Q: The target is a phage ABA sandwich domain-containing protein: MDDRELLELAAKAAGIVVQWKEDGRSFQVVRGLPFTWNPLTDDGDALRLAAGLCLNVLSSEACVVVEDEKGVECIEYFYGPEDYTSGWRRAIVRAAAAIGRAM

The starting design is an antibody Fv: VH: QVQLQQSGPRLVRPSQTLSLTCAISGDSSRVSVNVWSWIRQSPSRGLEWLGRTFSDSSIPNKYAVSVESRITVNPDTSRNQFTLQLNSVTPEDTALYYCARRNYSYSYGNVLDYWGQGTLVTVSS VL: QSALTQPASVSGSPGQSITISCTGTSSDVGAYDFVHWYQQHPDKAPKVLLYEVDKRPSGVSSRFSGSKSGNTASLTISGLQAEDQADYHCQSILRGARSVFGGGTKLTVL

Predicted structure:
């Protein structure tokens, strides 16, 4: 599944209508104003996505596991400390996308 | 190809501990990077999922409610294997035991894609 | 936690279509599209047949198809063949990252 599909499904789970610029940037419109929205690349977007869906995040030096109350469970392995935040964001988005796919 | 080879005793007395081992081999397969599961099968209850482990001890294992007070699943990264221990067995624990890999990739949604050959364990006096 | 409900047995003649049901609750089969089907021949380990309701792994015939409506998933086998005679098991995810199987269905090809 490519990143655009992941973002669209994660947005669906969150009740967000994601839109796309010609250059591939993703955004949402809030009260008539466009805001960049990309939980794969933005820590704040990822945190708000996880909190809004009540996702559980369990992390160690080796991996992060993101799960919901109904049995979704996504894992991302780390290959070093530089992967921690990107791994967290990706596991959160994958868990959200799994929820959105079921909707 | 991933292969799961099971070993362990086939007869266990009531109240003892059932111990089984699952050895993993094949392409890039390491216990440390996958999710590993135990399942058992009996005529009366069919297939029963027993639990799963990650290799990382900071991530809690998950077990079926029916056995959670008696079961432990442990990875052994040095030998590329994982084990099942089921304490205080009764004849109702007689079953064909399987180890399996839970596919955690984006494409499979936690499906069990590779299974061991099965080990029939009889709990009897 | 109760097993998912499957018919104990079904039968059909070669060339016919049959359907095997798997019924759970809104908390498992009805929650997400994480329902899987396994085929098990005598004295063999189960083998994944369908995953995520209707997806086929490489090497699985297009005669096998799946669907889900509400709390019931269905496996349909079209063009029934003698080698389809086996046990069929459904599986769903369950809360707390657990899993549950159906009771199993023995398919007899007449």
């Amino acid at each position: 599944m490519d990143d655009r599909e992941l973002l669209e499904l994660a947005a669906k789970a969150a009740g967000i209508v994601v839109q796309w610029k010609e250059d591939g940037r993703s955004f949402q419109v809030v009260r008539g104003l466009p805001f960049t929205w990309n939980p794969l690349t933005d820590d704040g977007d990822a945190l708000r996505l996880a909190a809004g869906l009540c996702l559980n995040v369990l992390s160690s030096e080796a991996c992060v596991v993101v799960e919901d109350e109904k049995g979704v469970e996504c894992i991302e392995y780390f290959y070093g400390p530089e992967d921690y935040t990107s791994g967290w964001r990706r596991a959160i988005v994958r868990a959200a996308a799994a929820i959105g796919r079921a909707m | 190809q991933v292969q799961l080879q099971q070993s362990g005793p086939r007869l266990v007395r009531p109240s003892q501990t059932l111990s089984l081992t699952c050895a993993i081999s094949g392409d890039s397969s390491r216990v440390s990077v996958n999710v590993w599961s135990w399942i058992r099968q009996s005529p009366s209850r069919g297939l029963e999922w027993l639990g799963r482990t990650f290799s990382d001890s900071s991530i809690p294992n998950k077990y079926a409610v029916s056995v959670e007070s008696r079961i432990t699943v442990n990875p052994d990264t040095s030998r590329n294997q994982f084990t099942l221990q089921l304490n205080s067995v009764t004849p109702e624990d007689t079953a064909l035991y399987y180890c399996a890999r839970r596919n955690y990739s984006y494409s499979y949604g936690n499906v069990l894609d590779y299974w061991g050959q099965g080990t029939l364990v009889t709990v009897s006096s | 936690q109760s097993a998912l409900t499957q018919p104990a047995s079904v039968s059909g003649s070669p060339g016919q279509s049959i359907t095997i049901s798997c019924t759970g609750t809104s908390s498992d089969v009805g929650a997400y599209d994480f329902v899987h089907w396994y085929q098990q021949h005598p004295d063999k380990a189960p083998k994944v047949l369908l995953y995520e309701v209707d997806k086929r792994p490489s090497g699985v015939s297009s005669r096998f198809s799946g669907s889900k409506s509400g709390n019931t998933a269905s496996l349909t086998i079209s063009g029934l063949q003698a080698e389809d005679q086996a046990d069929y098991h459904c599986q769903s995810i369950l809360r707390g990252a657990r899993s549950v199987f159906g009771g199993g269905t023995k398919l007899t090809v007449l």

How does it sit on the target?

A: The structures and binding outcomes here are all predicted, not measured. Numbering is sequential along each chain.

The heavy chain covers the target's strands. Heavy Phe54 and Ile59 meet a hydrophobic patch of target Leu58, Val65 and Ile75, heavy Val33 rests on target Tyr77, and heavy Arg52 and Arg102 form salt bridges with target Glu73. The light chain spans strand and helix: light Tyr32 hydrogen-bonds to target Asp68 amid target Lys70, Val72, Ile99 and Ala102, while light Phe34 lies against target Val72 and Ala98. This is the first working design.

Q: Give a verdict on heavy S58R with heavy L112F: tighter, looser or the same?

A: Looser, by prediction. Heavy Ser58 only grazes target Ser60, and heavy Leu112 has no lasting target contact. With both enlarged, the antibody cannot be placed reliably, and neither substitution can be blamed alone.

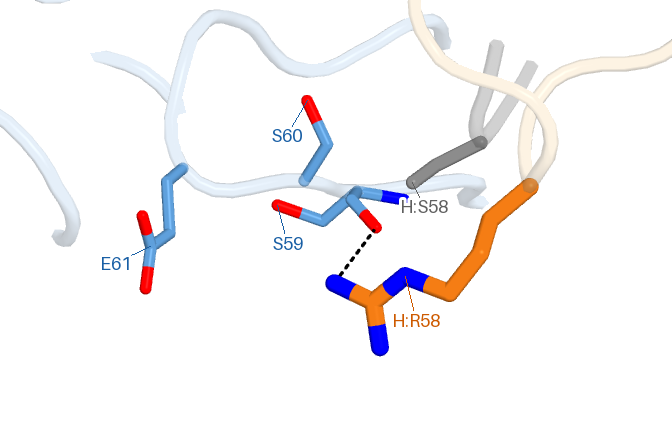
Heavy S58R near target Ser59, Ser60 and Glu61, with the old side chain gray, the new one orange and target residues blue. These views use one predicted model apiece and draw its polar contacts as dashes; a bond that most other predictions lack is treated as absent in the text.

Q: Would heavy S32T with light Y32F bind less well than the working design?

A: Yes, it is predicted to bind less well, with no dependable pose. Heavy Ser32 merely brushes target Tyr77, whereas light Tyr32 hydrogen-bonds to target Asp68. Phenylalanine lacks the hydroxyl for that bond, a plausible cost that this pair does not isolate.

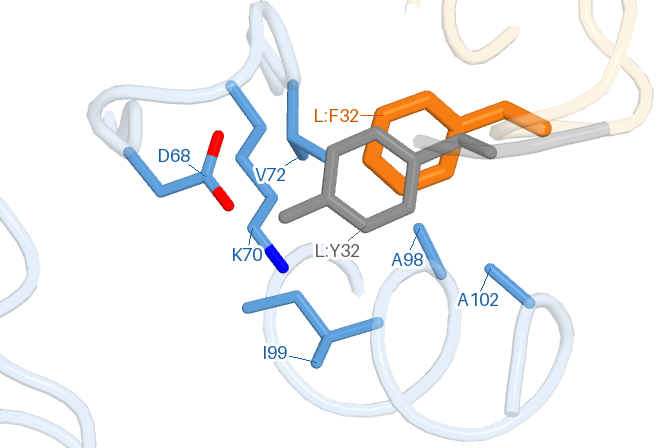
Light Y32F among target Asp68, Lys70, Val72 and Ile99.

Q: Does light L94D favor binding or disfavor it?

A: It disfavors predicted binding. Light Leu94, in CDR-L3, scarcely reaches target Lys70 and Gly71, and the aspartate design has no clear pose. The contacts do not explain the loss, but a nearby lysine evidently does not guarantee that an acid helps.

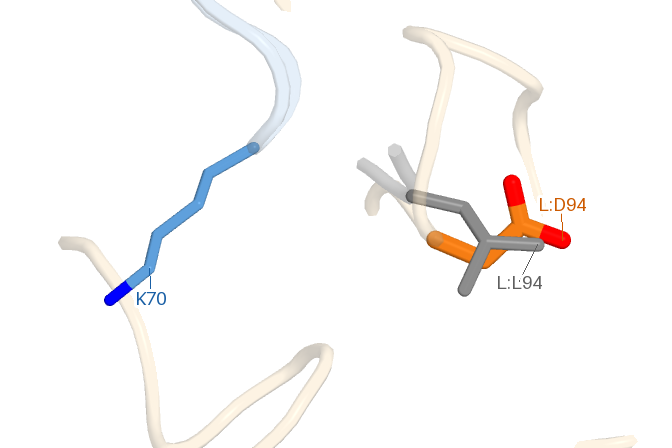
Light L94D beside target Lys70.

Q: For light F34P, which way does binding move?

A: Downward in the prediction, and the placement becomes uncertain. Light Phe34 covers target Val72 and Ala98. Proline offers much less nonpolar surface and may also distort the CDR-L1 backbone.

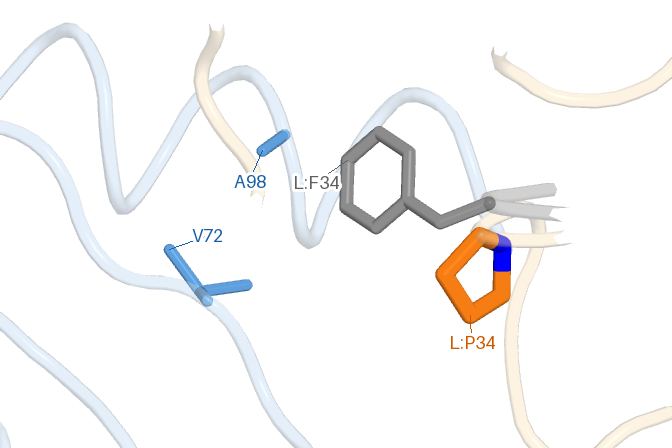
Light F34P beside target Val72 and Ala98.

Q: How does light Y32Q look for binding?

A: Poor: computed binding deteriorates, and no trustworthy pose emerges. Glutamine could in principle hydrogen-bond to target Asp68, but it lacks the ring that fits among target Lys70, Val72, Ile99 and Ala102. Polarity alone seems insufficient here.

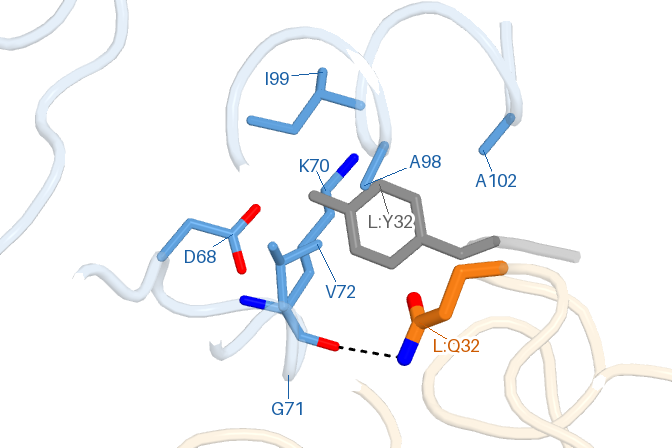
Light Y32Q among target Asp68, Lys70, Val72, Ile99 and Ala102.

Q: Suppose heavy Y106R were present. Would the antibody be a poorer binder?

A: Yes, a far poorer one is predicted. Heavy Tyr106, in CDR-H3, only skims target Arg94. Bringing two arginines together may cause repulsion, though without a reliable pose that remains an inference.

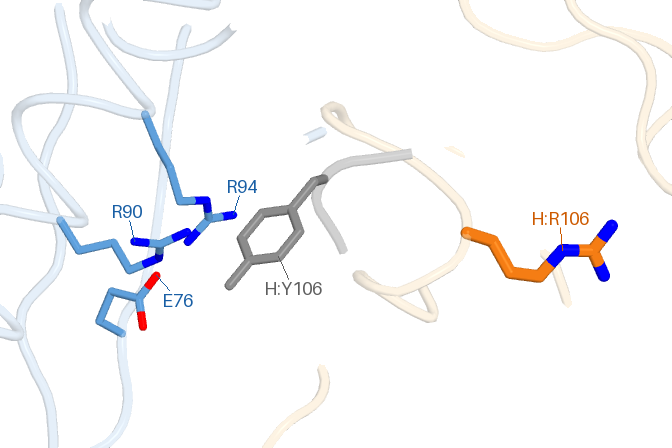
Heavy Y106R, laid onto the earlier design's pose, near target Glu76, Arg90 and Arg94.

Q: What is the verdict on heavy Y104E?

A: Tighter, by prediction, and it becomes the working design. Heavy Tyr104 lies along target Glu73, Cys74 and Ile75, hydrogen-bonding to that strand's backbone. Glutamate gives this up and bonds through its own backbone to target Arg94, while heavy Arg52 gains a salt bridge to target Glu67. The benefit may come from letting CDR-H3 resettle without the bulky ring, more than from the charge.

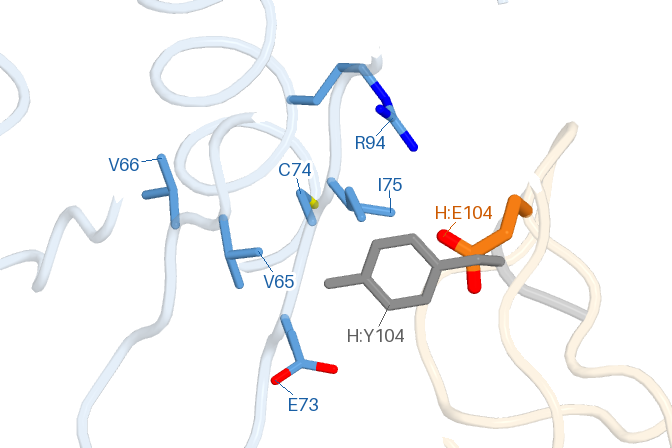
Heavy Y104E with target Glu73, Cys74, Ile75 and Arg94.

Q: Would heavy S32R with light R95Y bind less well than that?

A: No, it is expected to bind about as well, so the working design stays. Heavy position 32 just brushes target Tyr77 either way. Light Arg95 leans on target Lys70, whereas tyrosine only grazes that loop, and heavy Ile59 picks up target Ser59. These small effects may cancel.

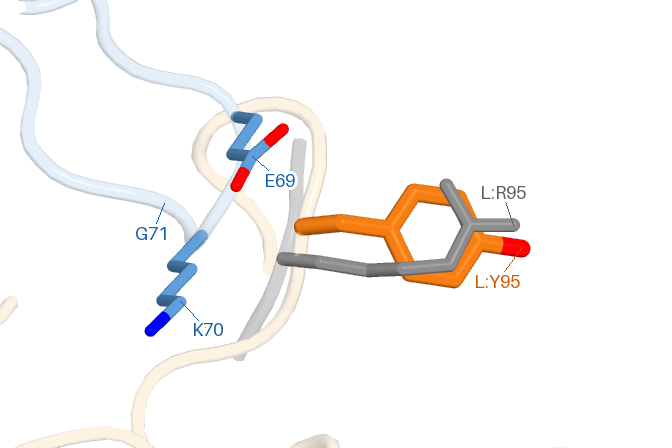
Light R95Y beside target Glu69, Lys70 and Gly71.

Q: Is heavy R102P favorable or unfavorable?

A: Unfavorable for modelled binding. The salt bridge to target Glu73 goes, and proline hardly reaches target Tyr77. Heavy Glu104 gains a hydrogen bond to target Tyr79, but heavy Val33 and Asn34 lose their backbone bonds to target Tyr77. A substitution in CDR-H3 thus appears to loosen CDR-H1 too.

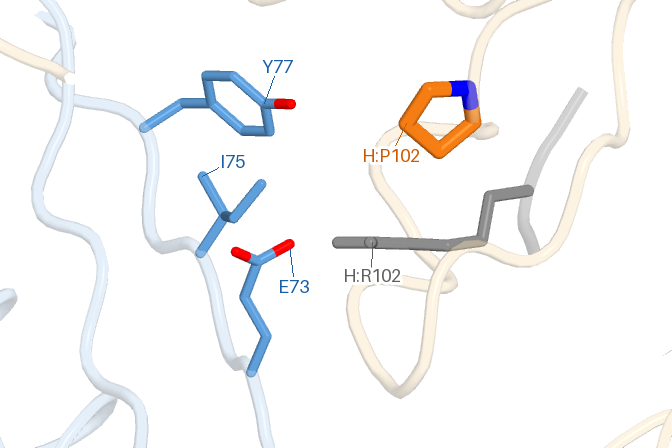
Heavy R102P with target Glu73, Ile75 and Tyr77.

Q: In which direction does heavy R52S with light Y32F take binding?

A: Sharply downward in the prediction, with no credible placement. Serine cannot reproduce the salt bridges from heavy Arg52 to target Glu67 and Glu73, and phenylalanine cannot hydrogen-bond to target Asp68. Both remove partners for the target's acids, but their shares of the loss are unknown.

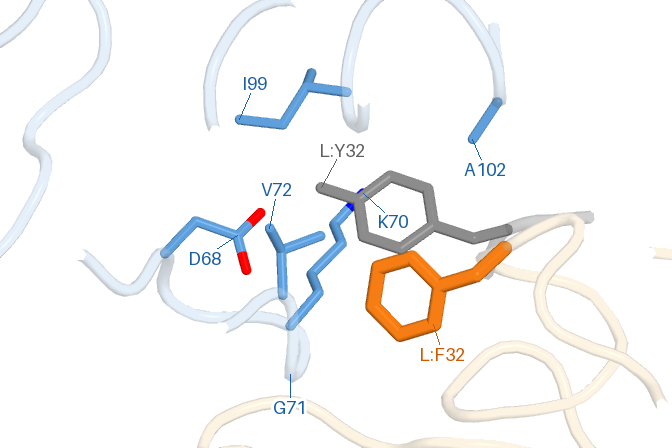
Light Y32F, laid onto the earlier design's pose, among target Asp68, Lys70, Val72 and Ile99.

Q: How does heavy I59T look?

A: Poor, with weaker predicted binding. Heavy Ile59, in CDR-H2, nestles against target Leu58, Cys63 and Val65. The smaller, more polar threonine only skims them, and heavy Asp56 loses its hydrogen bond to target Ser60. This patch seems to need hydrophobic bulk.

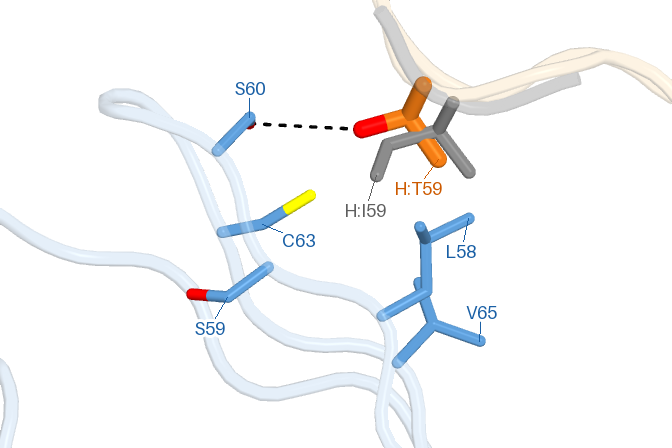
Heavy I59T beside target Leu58, Ser60, Cys63 and Val65.

Q: Suppose the design carried heavy F54W and heavy R102T. Would it bind more poorly?

A: Yes, much more poorly by prediction, and its pose is unresolved. Tryptophan may crowd the spot where heavy Phe54 meets target Val65 and Ile75, while threonine cannot keep the salt bridge to target Glu73. Either or both could be responsible.

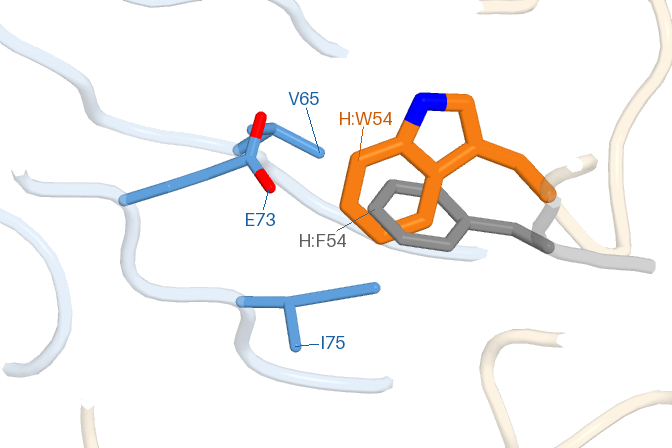
Heavy F54W with target Val65, Glu73 and Ile75.

Q: Give a verdict on light L94G: tighter, looser or the same?

A: Tighter, as modelled, and it joins heavy Y104E in the working design. Glycine, like leucine, scarcely meets target Lys70 and Gly71, so the changes lie elsewhere. Light Ala97 settles on target Gly71 and heavy Lys62 pairs with target Glu73, while heavy Arg52 releases target Glu67 and heavy Ile59 leaves target Cys63. Since aspartate here fares worse, glycine's small size or backbone freedom may be what suits the loop.

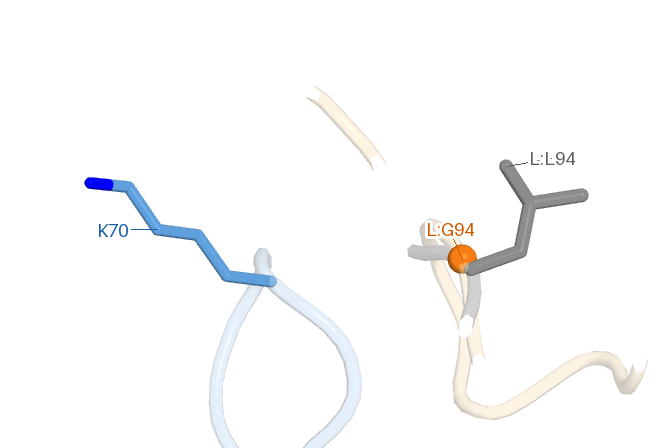
Light L94G beside target Lys70.

Q: Would heavy S32K with light I93S bind less well than the working design?

A: No, it is predicted to bind better, and both are carried forward. Light Ser93 keeps isoleucine's contact with target Gly71 and adds a hydrogen bond to its backbone. Heavy Lys32 lightly brushes target Ala62 and the loop around target Tyr79. Nearby, heavy Arg30, Val31 and Val33 gain packing on target Tyr79, Tyr77 and Ala62 respectively, although heavy Asn34 loses its bond to target Tyr77. Neither substitution can take sole credit.

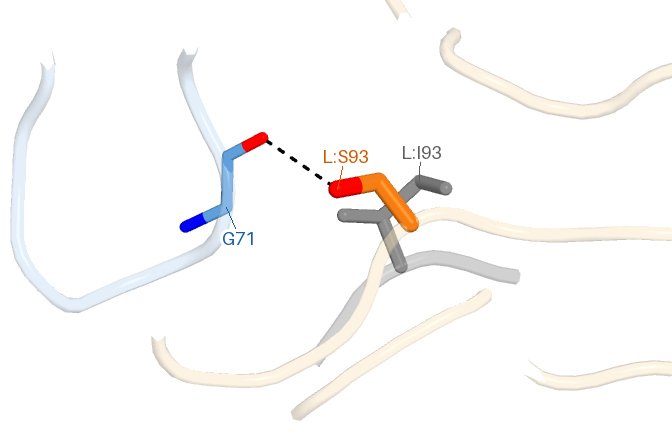
Light I93S beside target Gly71.

Q: Does heavy E104P with heavy D113A favor binding or disfavor it?

A: The pair favors predicted binding and enters the working design. Heavy Glu104 by now only grazes target Tyr77, whereas proline rests against it. Heavy Ser107 gains a backbone-to-backbone bond with target Ile75 and contact with target Arg94, and heavy Arg102 trades target Glu73 for a hydrogen bond to target Tyr77. Proline may hold CDR-H3 in a suitable shape. Heavy position 113 has no stable target contact before or after, but could contribute indirectly.

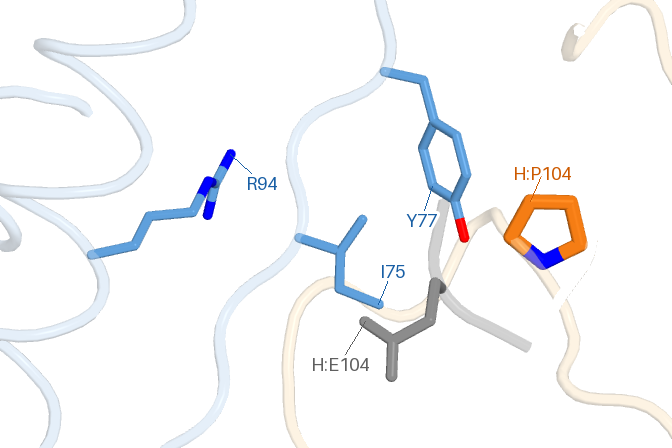
Heavy E104P with target Ile75, Tyr77 and Arg94.

Q: For heavy Y108V, which way does binding go?

A: Downward, by prediction. Heavy Tyr108 spans target Cys74, Arg94 and Ala98 and hydrogen-bonds to the backbone of that arginine. Valine, shorter and without a hydroxyl, loses both the bond and target Ala98. Heavy Arg102 also returns from target Tyr77 to Glu73, and the regained salt bridge does not make up the difference.

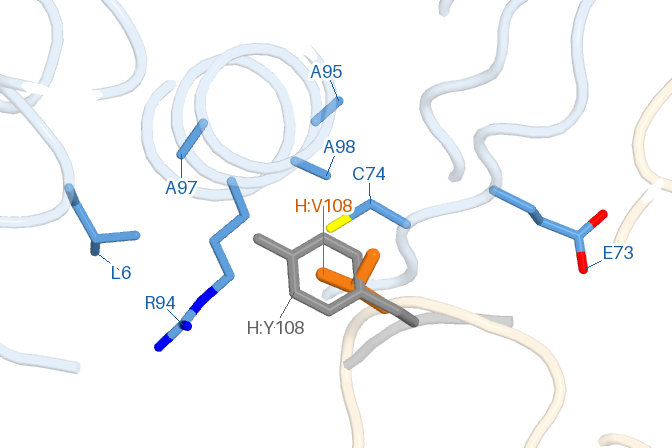
Heavy Y108V among target Cys74, Arg94 and Ala98.

Q: How does light D33N with light S93R look?

A: Poor: expected binding deteriorates. Light Asp33 lies against target Arg101, which neutral asparagine hardly reaches. Light Arg93 keeps the bond to target Gly71 and adds a salt bridge to target Glu73, yet light Phe34 leaves target Gly71 and heavy Arg102 loses its bond to target Tyr77. The lost negative charge, the added bulk or both may be the cause.

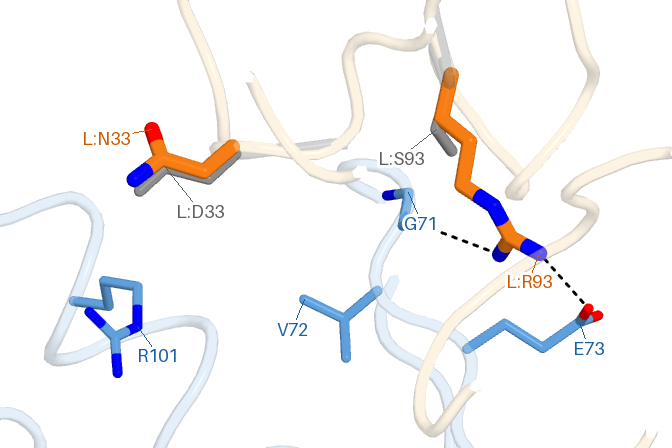
Light S93R and light D33N with target Gly71, Val72, Glu73 and Arg101.

Q: Which design comes out best overall?

A: The one carrying heavy S32K, Y104P and D113A with light I93S and L94G, relative to the start. It is predicted to bind far better than the starting design, with a confidently modelled interface.

Its sequence is: VH: QVQLQQSGPRLVRPSQTLSLTCAISGDSSRVKVNVWSWIRQSPSRGLEWLGRTFSDSSIPNKYAVSVESRITVNPDTSRNQFTLQLNSVTPEDTALYYCARRNPSYSYGNVLAYWGQGTLVTVSS VL: QSALTQPASVSGSPGQSITISCTGTSSDVGAYDFVHWYQQHPDKAPKVLLYEVDKRPSGVSSRFSGSKSGNTASLTISGLQAEDQADYHCQSSGRGARSVFGGGTKLTVL

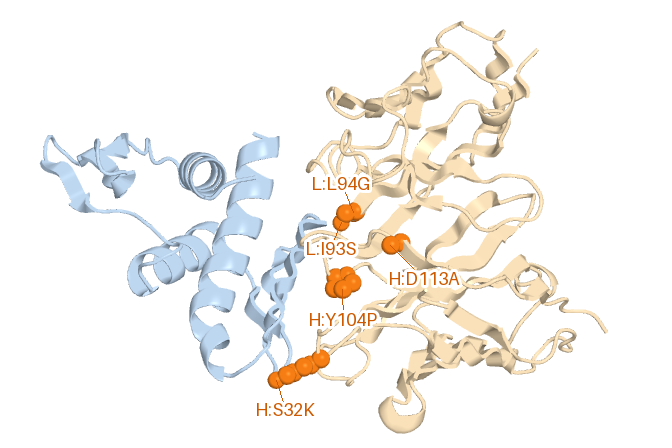
The whole final complex, with the target pale blue, the binder pale orange and side chains that differ from the start as orange spheres.

Q: What does this target want from a binder?

A: The predictions favor hydrophobic side chains at heavy 54 and 59, over target Leu58, Val65 and Ile75, and positive ones at heavy 52 and 62, facing the acidic patch of target Glu67 and Glu73. Between strand and helix they favor aromatics: light Phe34, plus light Tyr32 and heavy Tyr108, which both pack and hydrogen-bond. Target Tyr77 is held by heavy Val31, Val33, Arg102 and Pro104.

They also favor compact loop residues, such as heavy Pro104 and light Ser93 and Gly94, apparently because these let the loops approach the target's exposed backbone, although only the glycine is tested alone.

They disfavor shrinking the aromatic or hydrophobic anchors, proline at light 34 or heavy 102, aspartate at light 94, and arginine at heavy 106 near target Arg94. An extra salt bridge to target Glu73 is no assurance of better predicted binding when packing and hydrogen bonds are lost elsewhere.